Notes on a nanobody binder for a bacterial serine O-acetyltransferase

The target is serine O-acetyltransferase from Alteromonadales, in a sequence that may be one domain of the protein: MKKESSVIRLYRLANYFYRKDYKGIARVLTRVLRLLFSAEIPASCYLGCGVELKHGGLGIVLHDNLQVGENTVIYQNVTIGGREQHGTPKIGKGVYIGAGACILGNVIVGDGARIGASSVVLKDVVEGTTVVGNPARQVEK
The starting binder is a nanobody, numbered here sequentially from its first residue: QVQLQESGGGLVQAGGSLRLSCAVSGITFSRLNMYWYRQAPGKQRELVAIIVPNGQPGYADSAKGRFTISRDNTKNTVYLQMDNLKPEDTAVYYCNAYRRSGSYWGQGTQVTVSS

All the structures and outcomes below were computed by structure prediction; none was measured.

Step 1. The starting binder served as the first working design, and the first step was R31Y/Y98V, one replacement in CDR1 and one in CDR3. Predicted affinity fell sharply, and the working design stayed as it was. Before the change, binder R31 lay against the target's R34, a residue of like charge, while binder Y98 hydrogen-bonded to the target's H63 and rested against H63, G82, R83 and E84. With both replacements in place, the model no longer settled on a reliable placement, so there were no new contacts to compare. Valine has neither the ring nor the hydroxyl of tyrosine, which may have mattered, but the pair cannot show which replacement did the harm.

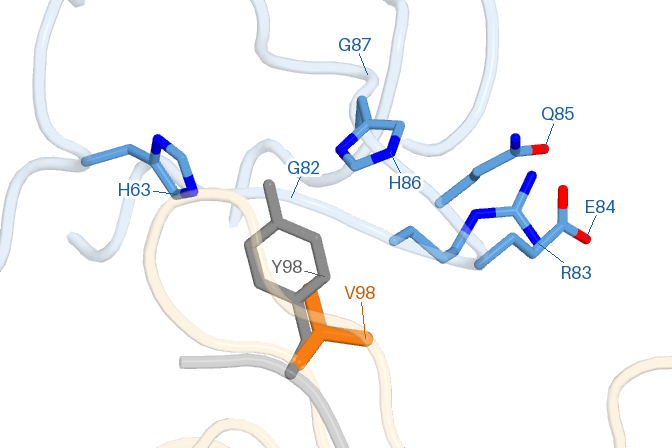
Close-up of Y98V, with the old side chain in gray, the new one in orange and the target's residues, among them H63, G82, R83 and E84, in blue. Only one of the repeated predictions is pictured each time, with dashes for its possible hydrogen bonds; some don't hold up in repeat predictions, and the text doesn't count them.

Step 2. N33I replaced a polar CDR1 residue with a nonpolar one. Predicted affinity rose, and I33 was carried forward into the working design. The contacts hardly register the change: both N33 and I33 only grazed the target's T79, G81, G82 and L104. Isoleucine may be more at ease than asparagine beside a nonpolar residue such as L104, but that is an inference from polarity alone, since the list of contacts was the same before and after.

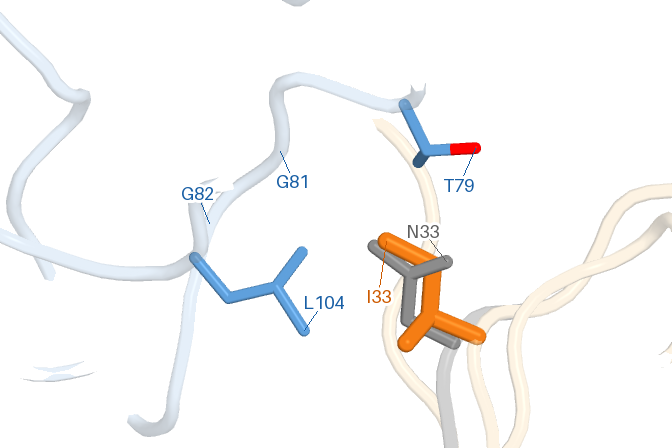
Close-up of N33I beside the target's T79, G81, G82 and L104.

Step 3. Next came Q56F, in CDR2. Predicted affinity held about level, so the replacement was not kept. In the working design, the side chain of Q56 hydrogen-bonded to the backbone of the target's S118 and touched C102. F56 gave up that hydrogen bond but made contact with C102, S118 and V120, and binder I50 gained a contact with the target's L122. The wider contact of the aromatic ring seems to have roughly paid for the lost hydrogen bond.

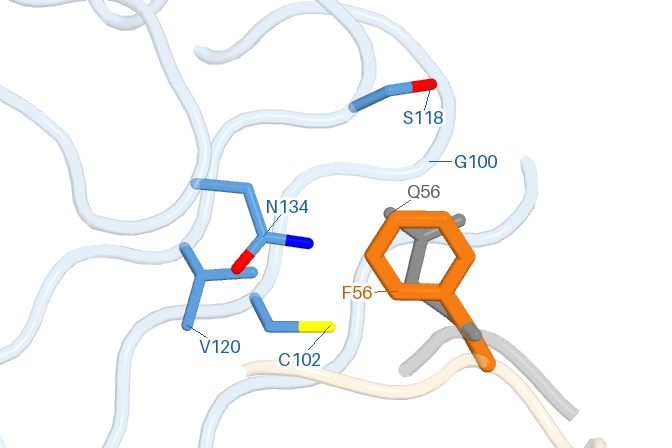
Close-up of Q56F near the target's G100, C102, S118, V120 and N134.

Step 4. N54H changed another CDR2 residue. Predicted affinity decreased, and N54 stayed. The side chain of N54 had hydrogen-bonded to the backbone of the target's N77. H54 bonded instead to the backbone of the target's G59 and lay against both G59 and N77. One hydrogen bond had thus replaced another, which leaves the drop unexplained at position 54 itself. Nearby, however, binder V52 lost its contact with the target's L104, and the larger histidine may have cost the design that nonpolar contact.

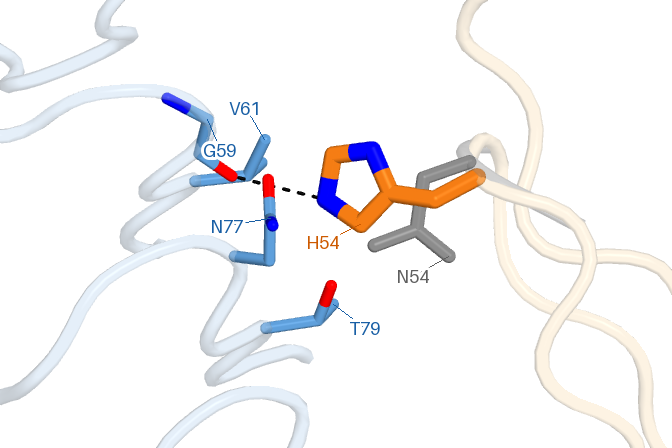
Close-up of N54H near the target's G59, V61, N77 and T79.

Step 5. R31H/Y35L altered two CDR1 residues together. The result was a large fall in predicted affinity, and neither replacement was kept. R31 had sat close to the target's R34, like charge facing like. Y35 had used its side chain to hydrogen-bond to the backbone of the target's G82 and had also lain against R83. The model found no dependable placement for the double variant. Leucine cannot make the hydrogen bond that tyrosine made, a likely part of the loss, though H31 arrived at the same time and its share is unknown.

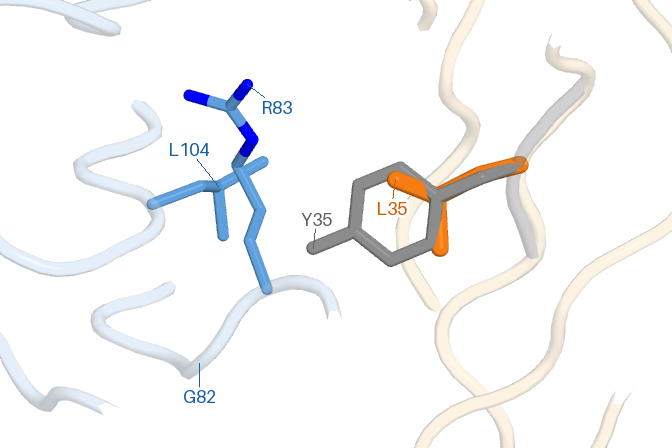
Close-up of Y35L near the target's G82, R83 and L104, with the variant laid onto the earlier design's pose.

Step 6. P57L/Y98F paired a CDR2 replacement with one in CDR3. Predicted affinity fell, and the working design was unchanged. L57 kept the backbone hydrogen bond that P57 had made to the target's N134. F98 still touched the target's H63 and G82, but it lost the hydrogen bond to H63 and the contact with R83. Phenylalanine lacks tyrosine's hydroxyl, which probably accounts for the missing bond. Other changes muddy the picture. Binder I33, I50 and Q56 gained contacts with the target's T79, L122 and V120, respectively, while V52 lost T79, Y59 lost its backbone hydrogen bond to N134, and D61 lost its salt bridge with R137.

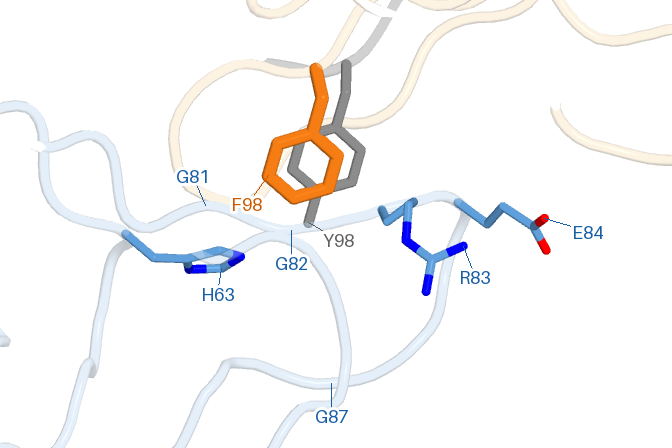
Close-up of Y98F near the target's H63, G81, G82, R83, E84 and G87.

Step 7. Q56N returned to position 56 in CDR2, this time with a shorter polar side chain. There was little change in predicted affinity, and Q56 remained. Q56 had touched the target's C102 and hydrogen-bonded to the backbone of S118; N56 lost both contacts and hydrogen-bonded to the backbone of the target's G100 instead. Binder I50 also gained contact with the target's L122, and Y98 with E84. Because asparagine is polar too, it could still find a backbone partner, which may be why so little changed.

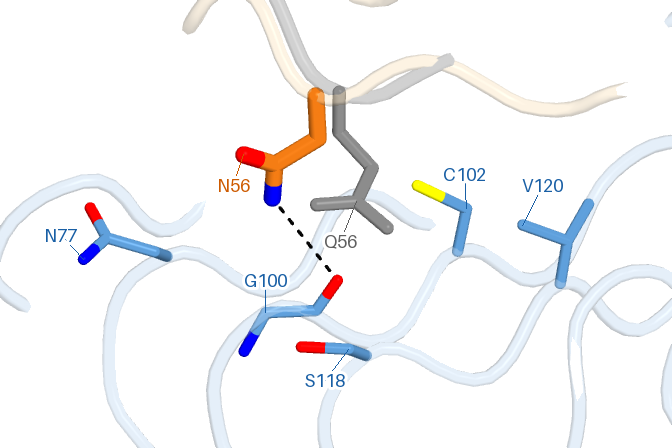
Close-up of Q56N near the target's N77, G100, C102, S118 and V120.

Step 8. Y59S/R99G combined a CDR2 replacement with a CDR3 one. Predicted affinity decreased, and both original residues stayed. S59 kept the backbone hydrogen bond to the target's N134, as a bond made by the main chain can survive a change of side chain. R99 had formed a salt bridge with the target's E40, whereas G99 only skimmed H63. Glycine has no charge to offer E40, a plausible cost. Yet binder V52, Q56 and K64 also lost contacts, with the target's L104, C102 and the backbone of N134, while I50 gained L122 and Y98 gained E84. The drop cannot be assigned to one replacement.

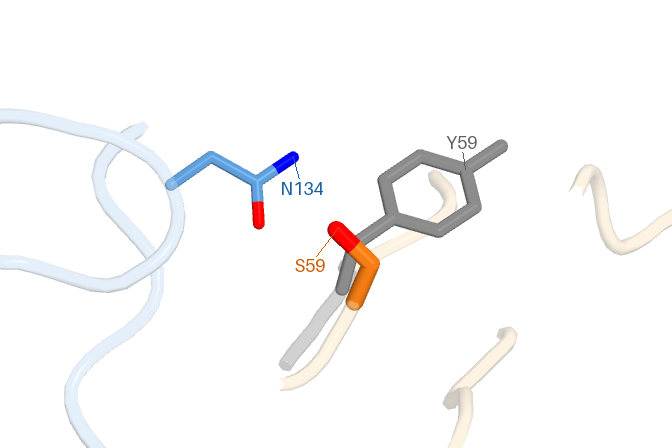
Close-up of Y59S beside the target's N134.

Step 9. V52F put a large aromatic side chain into the middle of CDR2. Predicted affinity dropped steeply, and V52 was retained. The valine had been in contact with the target's T79, C102 and L104. With phenylalanine there, the model could not place the binder with any confidence. Both side chains are nonpolar, so size is the likelier problem: the space that holds valine may not admit a ring.

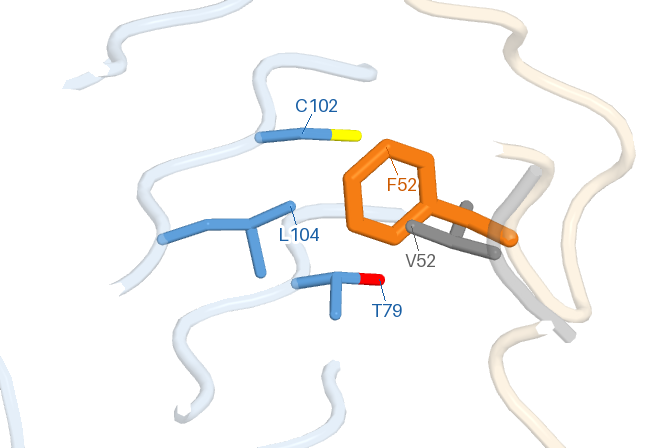
Close-up of V52F near the target's T79, C102 and L104.

Step 10. P53A, also in CDR2, was tried on its own. Predicted affinity increased, and A53 joined I33 in the working design. Neither P53 nor A53 had a steady contact with the target. The one recorded gain was between binder I50 and the target's L122, but the same contact had appeared in earlier steps without any predicted benefit. The contacts therefore do not explain this result.

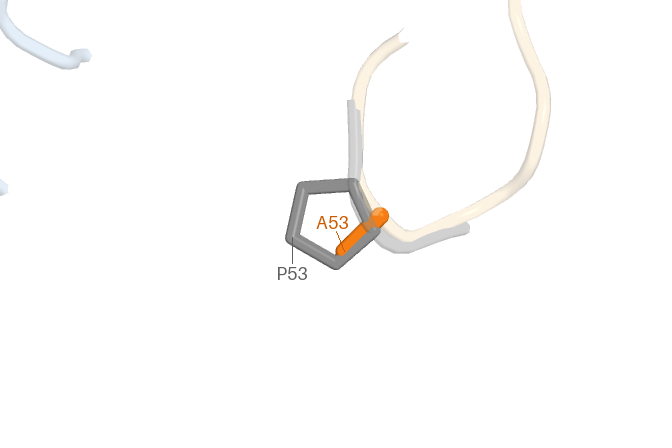
Close-up of P53A, where no target residue is close enough to be drawn.

Step 11. V52T/G102S joined a CDR2 replacement to one in CDR3. Predicted affinity went down, and the working design kept V52 and G102. T52 still touched the target's T79 and C102 but lost L104. Threonine is close to valine in size but more polar, so it may suit the nonpolar L104 less well. Neither G102 nor S102 had a steady contact with the target, and its effect here cannot be separated from that of T52.

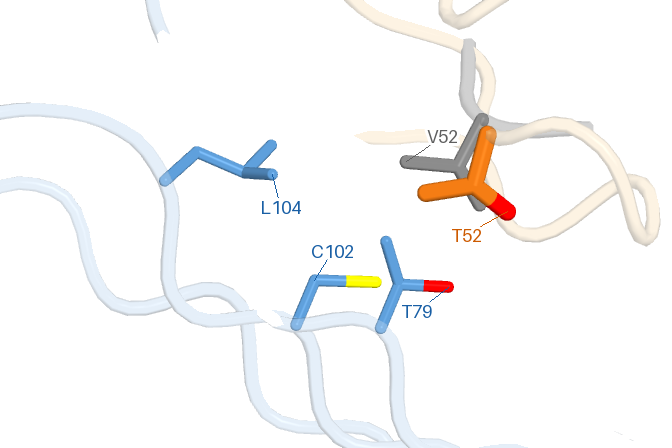
Close-up of V52T near the target's T79, C102 and L104.

Step 12. Y98V was now made alone, in CDR3. Predicted affinity fell, so Y98 stayed. The tyrosine had hydrogen-bonded to the target's H63 and touched H63, G82, R83 and E84; the valine touched only G82. This step isolates the replacement, and the loss fits the chemistry: a small nonpolar side chain can supply neither the hydrogen bond nor the broad aromatic surface.

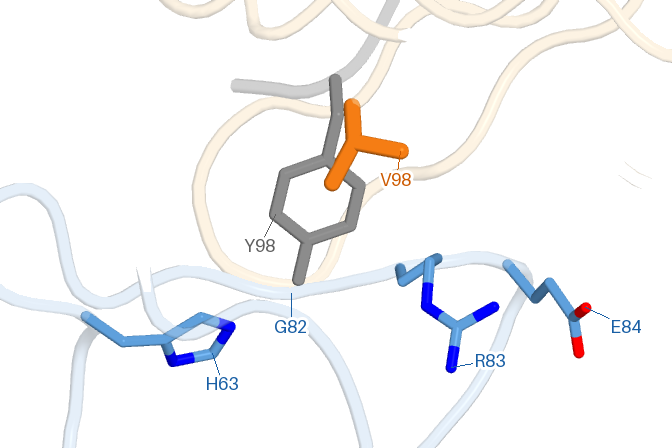
Close-up of Y98V near the target's H63, G82, R83 and E84.

Step 13. R31Y/Y98V, the pair from step 1, was repeated on a working design that now carried I33 and A53. Predicted affinity decreased again, and neither replacement was kept. This time the model did give a placement. Y31 stayed in contact with the target's R34 and removed the like charge, while V98 again kept only G82. Binder I33 gained the target's T79, and R100 gained E40 and P42. These gains did not make up for the change, and the loss of Y98's contacts is the likeliest reason.

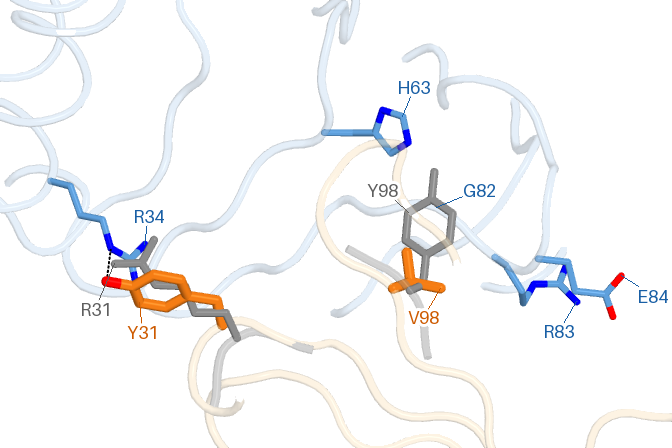
Close-up of Y98V and R31Y near the target's R34, H63, G82, R83 and E84.

Step 14. G58K placed a long, charged side chain in CDR2. Predicted affinity fell by a large margin, and G58 remained. The glycine had come only lightly against the target's V120 and N134. No trustworthy placement emerged for the lysine variant. Glycine has no side chain, so the likely trouble is that the interface has little room for one as long as lysine's.

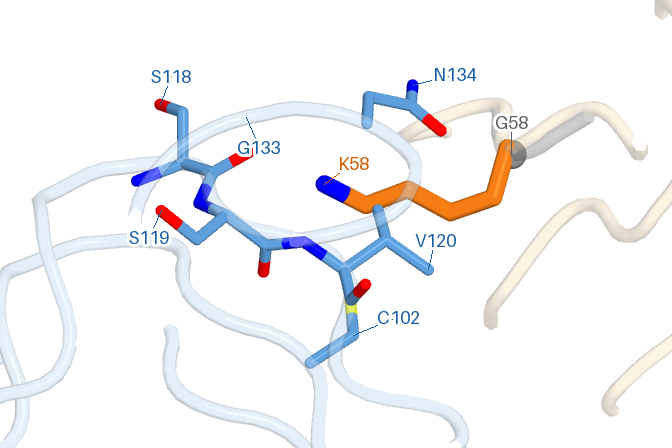
Close-up of G58K near the target's C102, S118, S119, V120, G133 and N134, with the variant laid onto the earlier design's pose.

Step 15. Y35F/Y98F removed a hydroxyl from CDR1 and another from CDR3. Predicted affinity fell sharply, and both tyrosines stayed. The binder moved to a shifted pose. F35 touched the target's R83 and L122 without the former hydrogen bond to the backbone of G82; F98 met G81, G82, R83 and L104 but lost H63 and E84. Binder Y37 exchanged its contacts with the target's E84 for a hydrogen bond to R83, and K64 came near R137, a like charge. Since the rings remained, the hydroxyls probably help to hold the original pose, though the pair does not show which counts more.

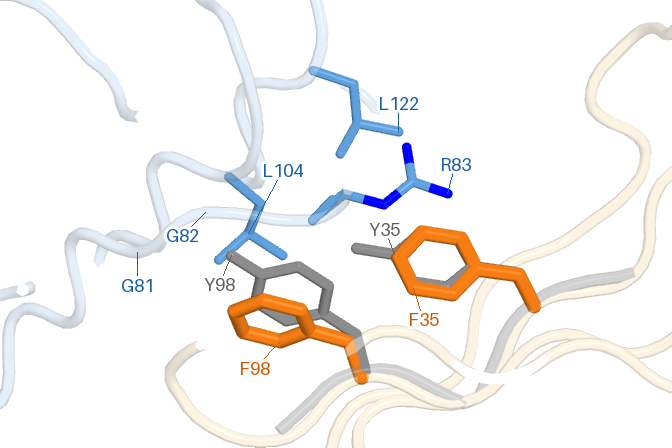
Close-up of Y98F and Y35F near the target's G81, G82, R83, L104 and L122, with the old binder laid onto the new pose.

Step 16. Q56F/G102S combined a CDR2 replacement with one in CDR3. Predicted affinity rose, and both replacements were carried forward. Q56 had hydrogen-bonded through its side chain to the backbone of the target's G100 and S118 and touched C102; F56 instead touched C102, S118 and V120. S102, like G102, had no steady contact. Binder R100 lost its contact and salt bridge with the target's D64. The added nonpolar contact may have helped, but Q56F alone had made little difference in step 3, on an earlier design, so the credit cannot be divided.

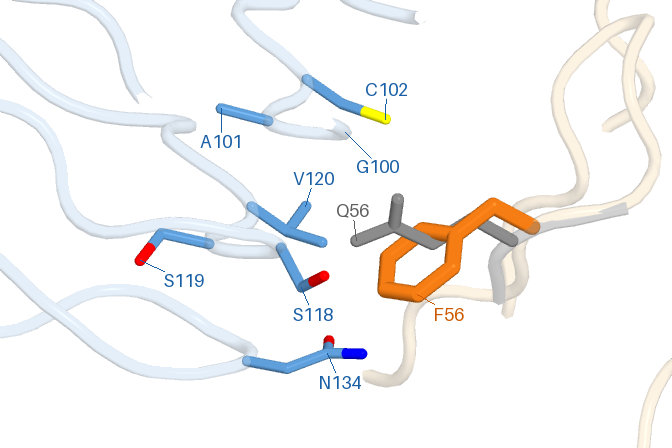
Close-up of Q56F near the target's G100, A101, C102, S118, S119, V120 and N134.

The overall best was the design from step 16, which carries N33I, P53A, Q56F and G102S. Its predicted affinity was far above that of the starting binder, and its modelled interface was confident: QVQLQESGGGLVQAGGSLRLSCAVSGITFSRLIMYWYRQAPGKQRELVAIIVANGFPGYADSAKGRFTISRDNTKNTVYLQMDNLKPEDTAVYYCNAYRRSSSYWGQGTQVTVSS

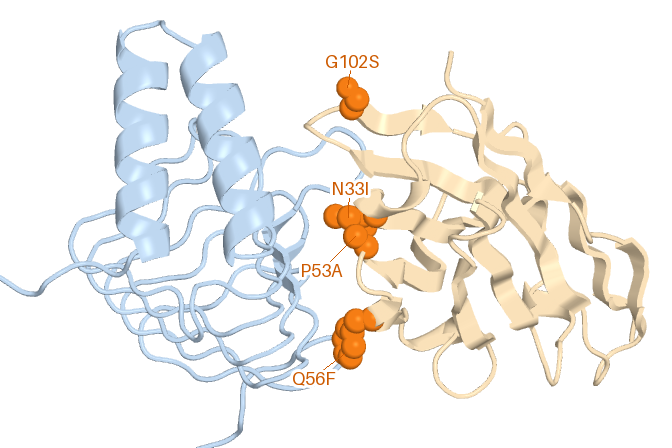
The whole final complex, with the target in pale blue, the binder in pale orange and the side chains that differ from the start as orange spheres.

What does this target want from a binder? The predictions favor tyrosine at binder positions 35 and 98, where a ring and a hydroxyl together serve the target's G82, R83 and H63. The case is firmest at 98, where valine lowered predicted affinity on its own; phenylalanine there, and every change at 35, was tried only in company. Position 52 favors a small nonpolar side chain against the target's T79, C102 and L104: phenylalanine alone was predicted to be very costly, and threonine fared poorly alongside G102S.

Position 33 favored isoleucine over asparagine, and position 54 favored asparagine over histidine. Position 56 is more forgiving, with glutamine, asparagine and phenylalanine all workable in the predictions. Position 53 favored alanine over proline, for reasons the contacts do not reveal.

Charge matters at the edges. Arginine at 99 can pair with the target's E40, and aspartate at 61 with R137, though neither pairing was tested in isolation. R31 faces a like charge in the target's R34, yet no step changed it alone, so its best side chain remains open. Positions 57 and 59 reach the target's N134 through their backbones, so what they need most may be a well-placed main chain.

The predictions advise against bulk at 52, a long charged side chain at 58, and the loss of tyrosine at 98. Whether any of these designs binds in reality is still unknown.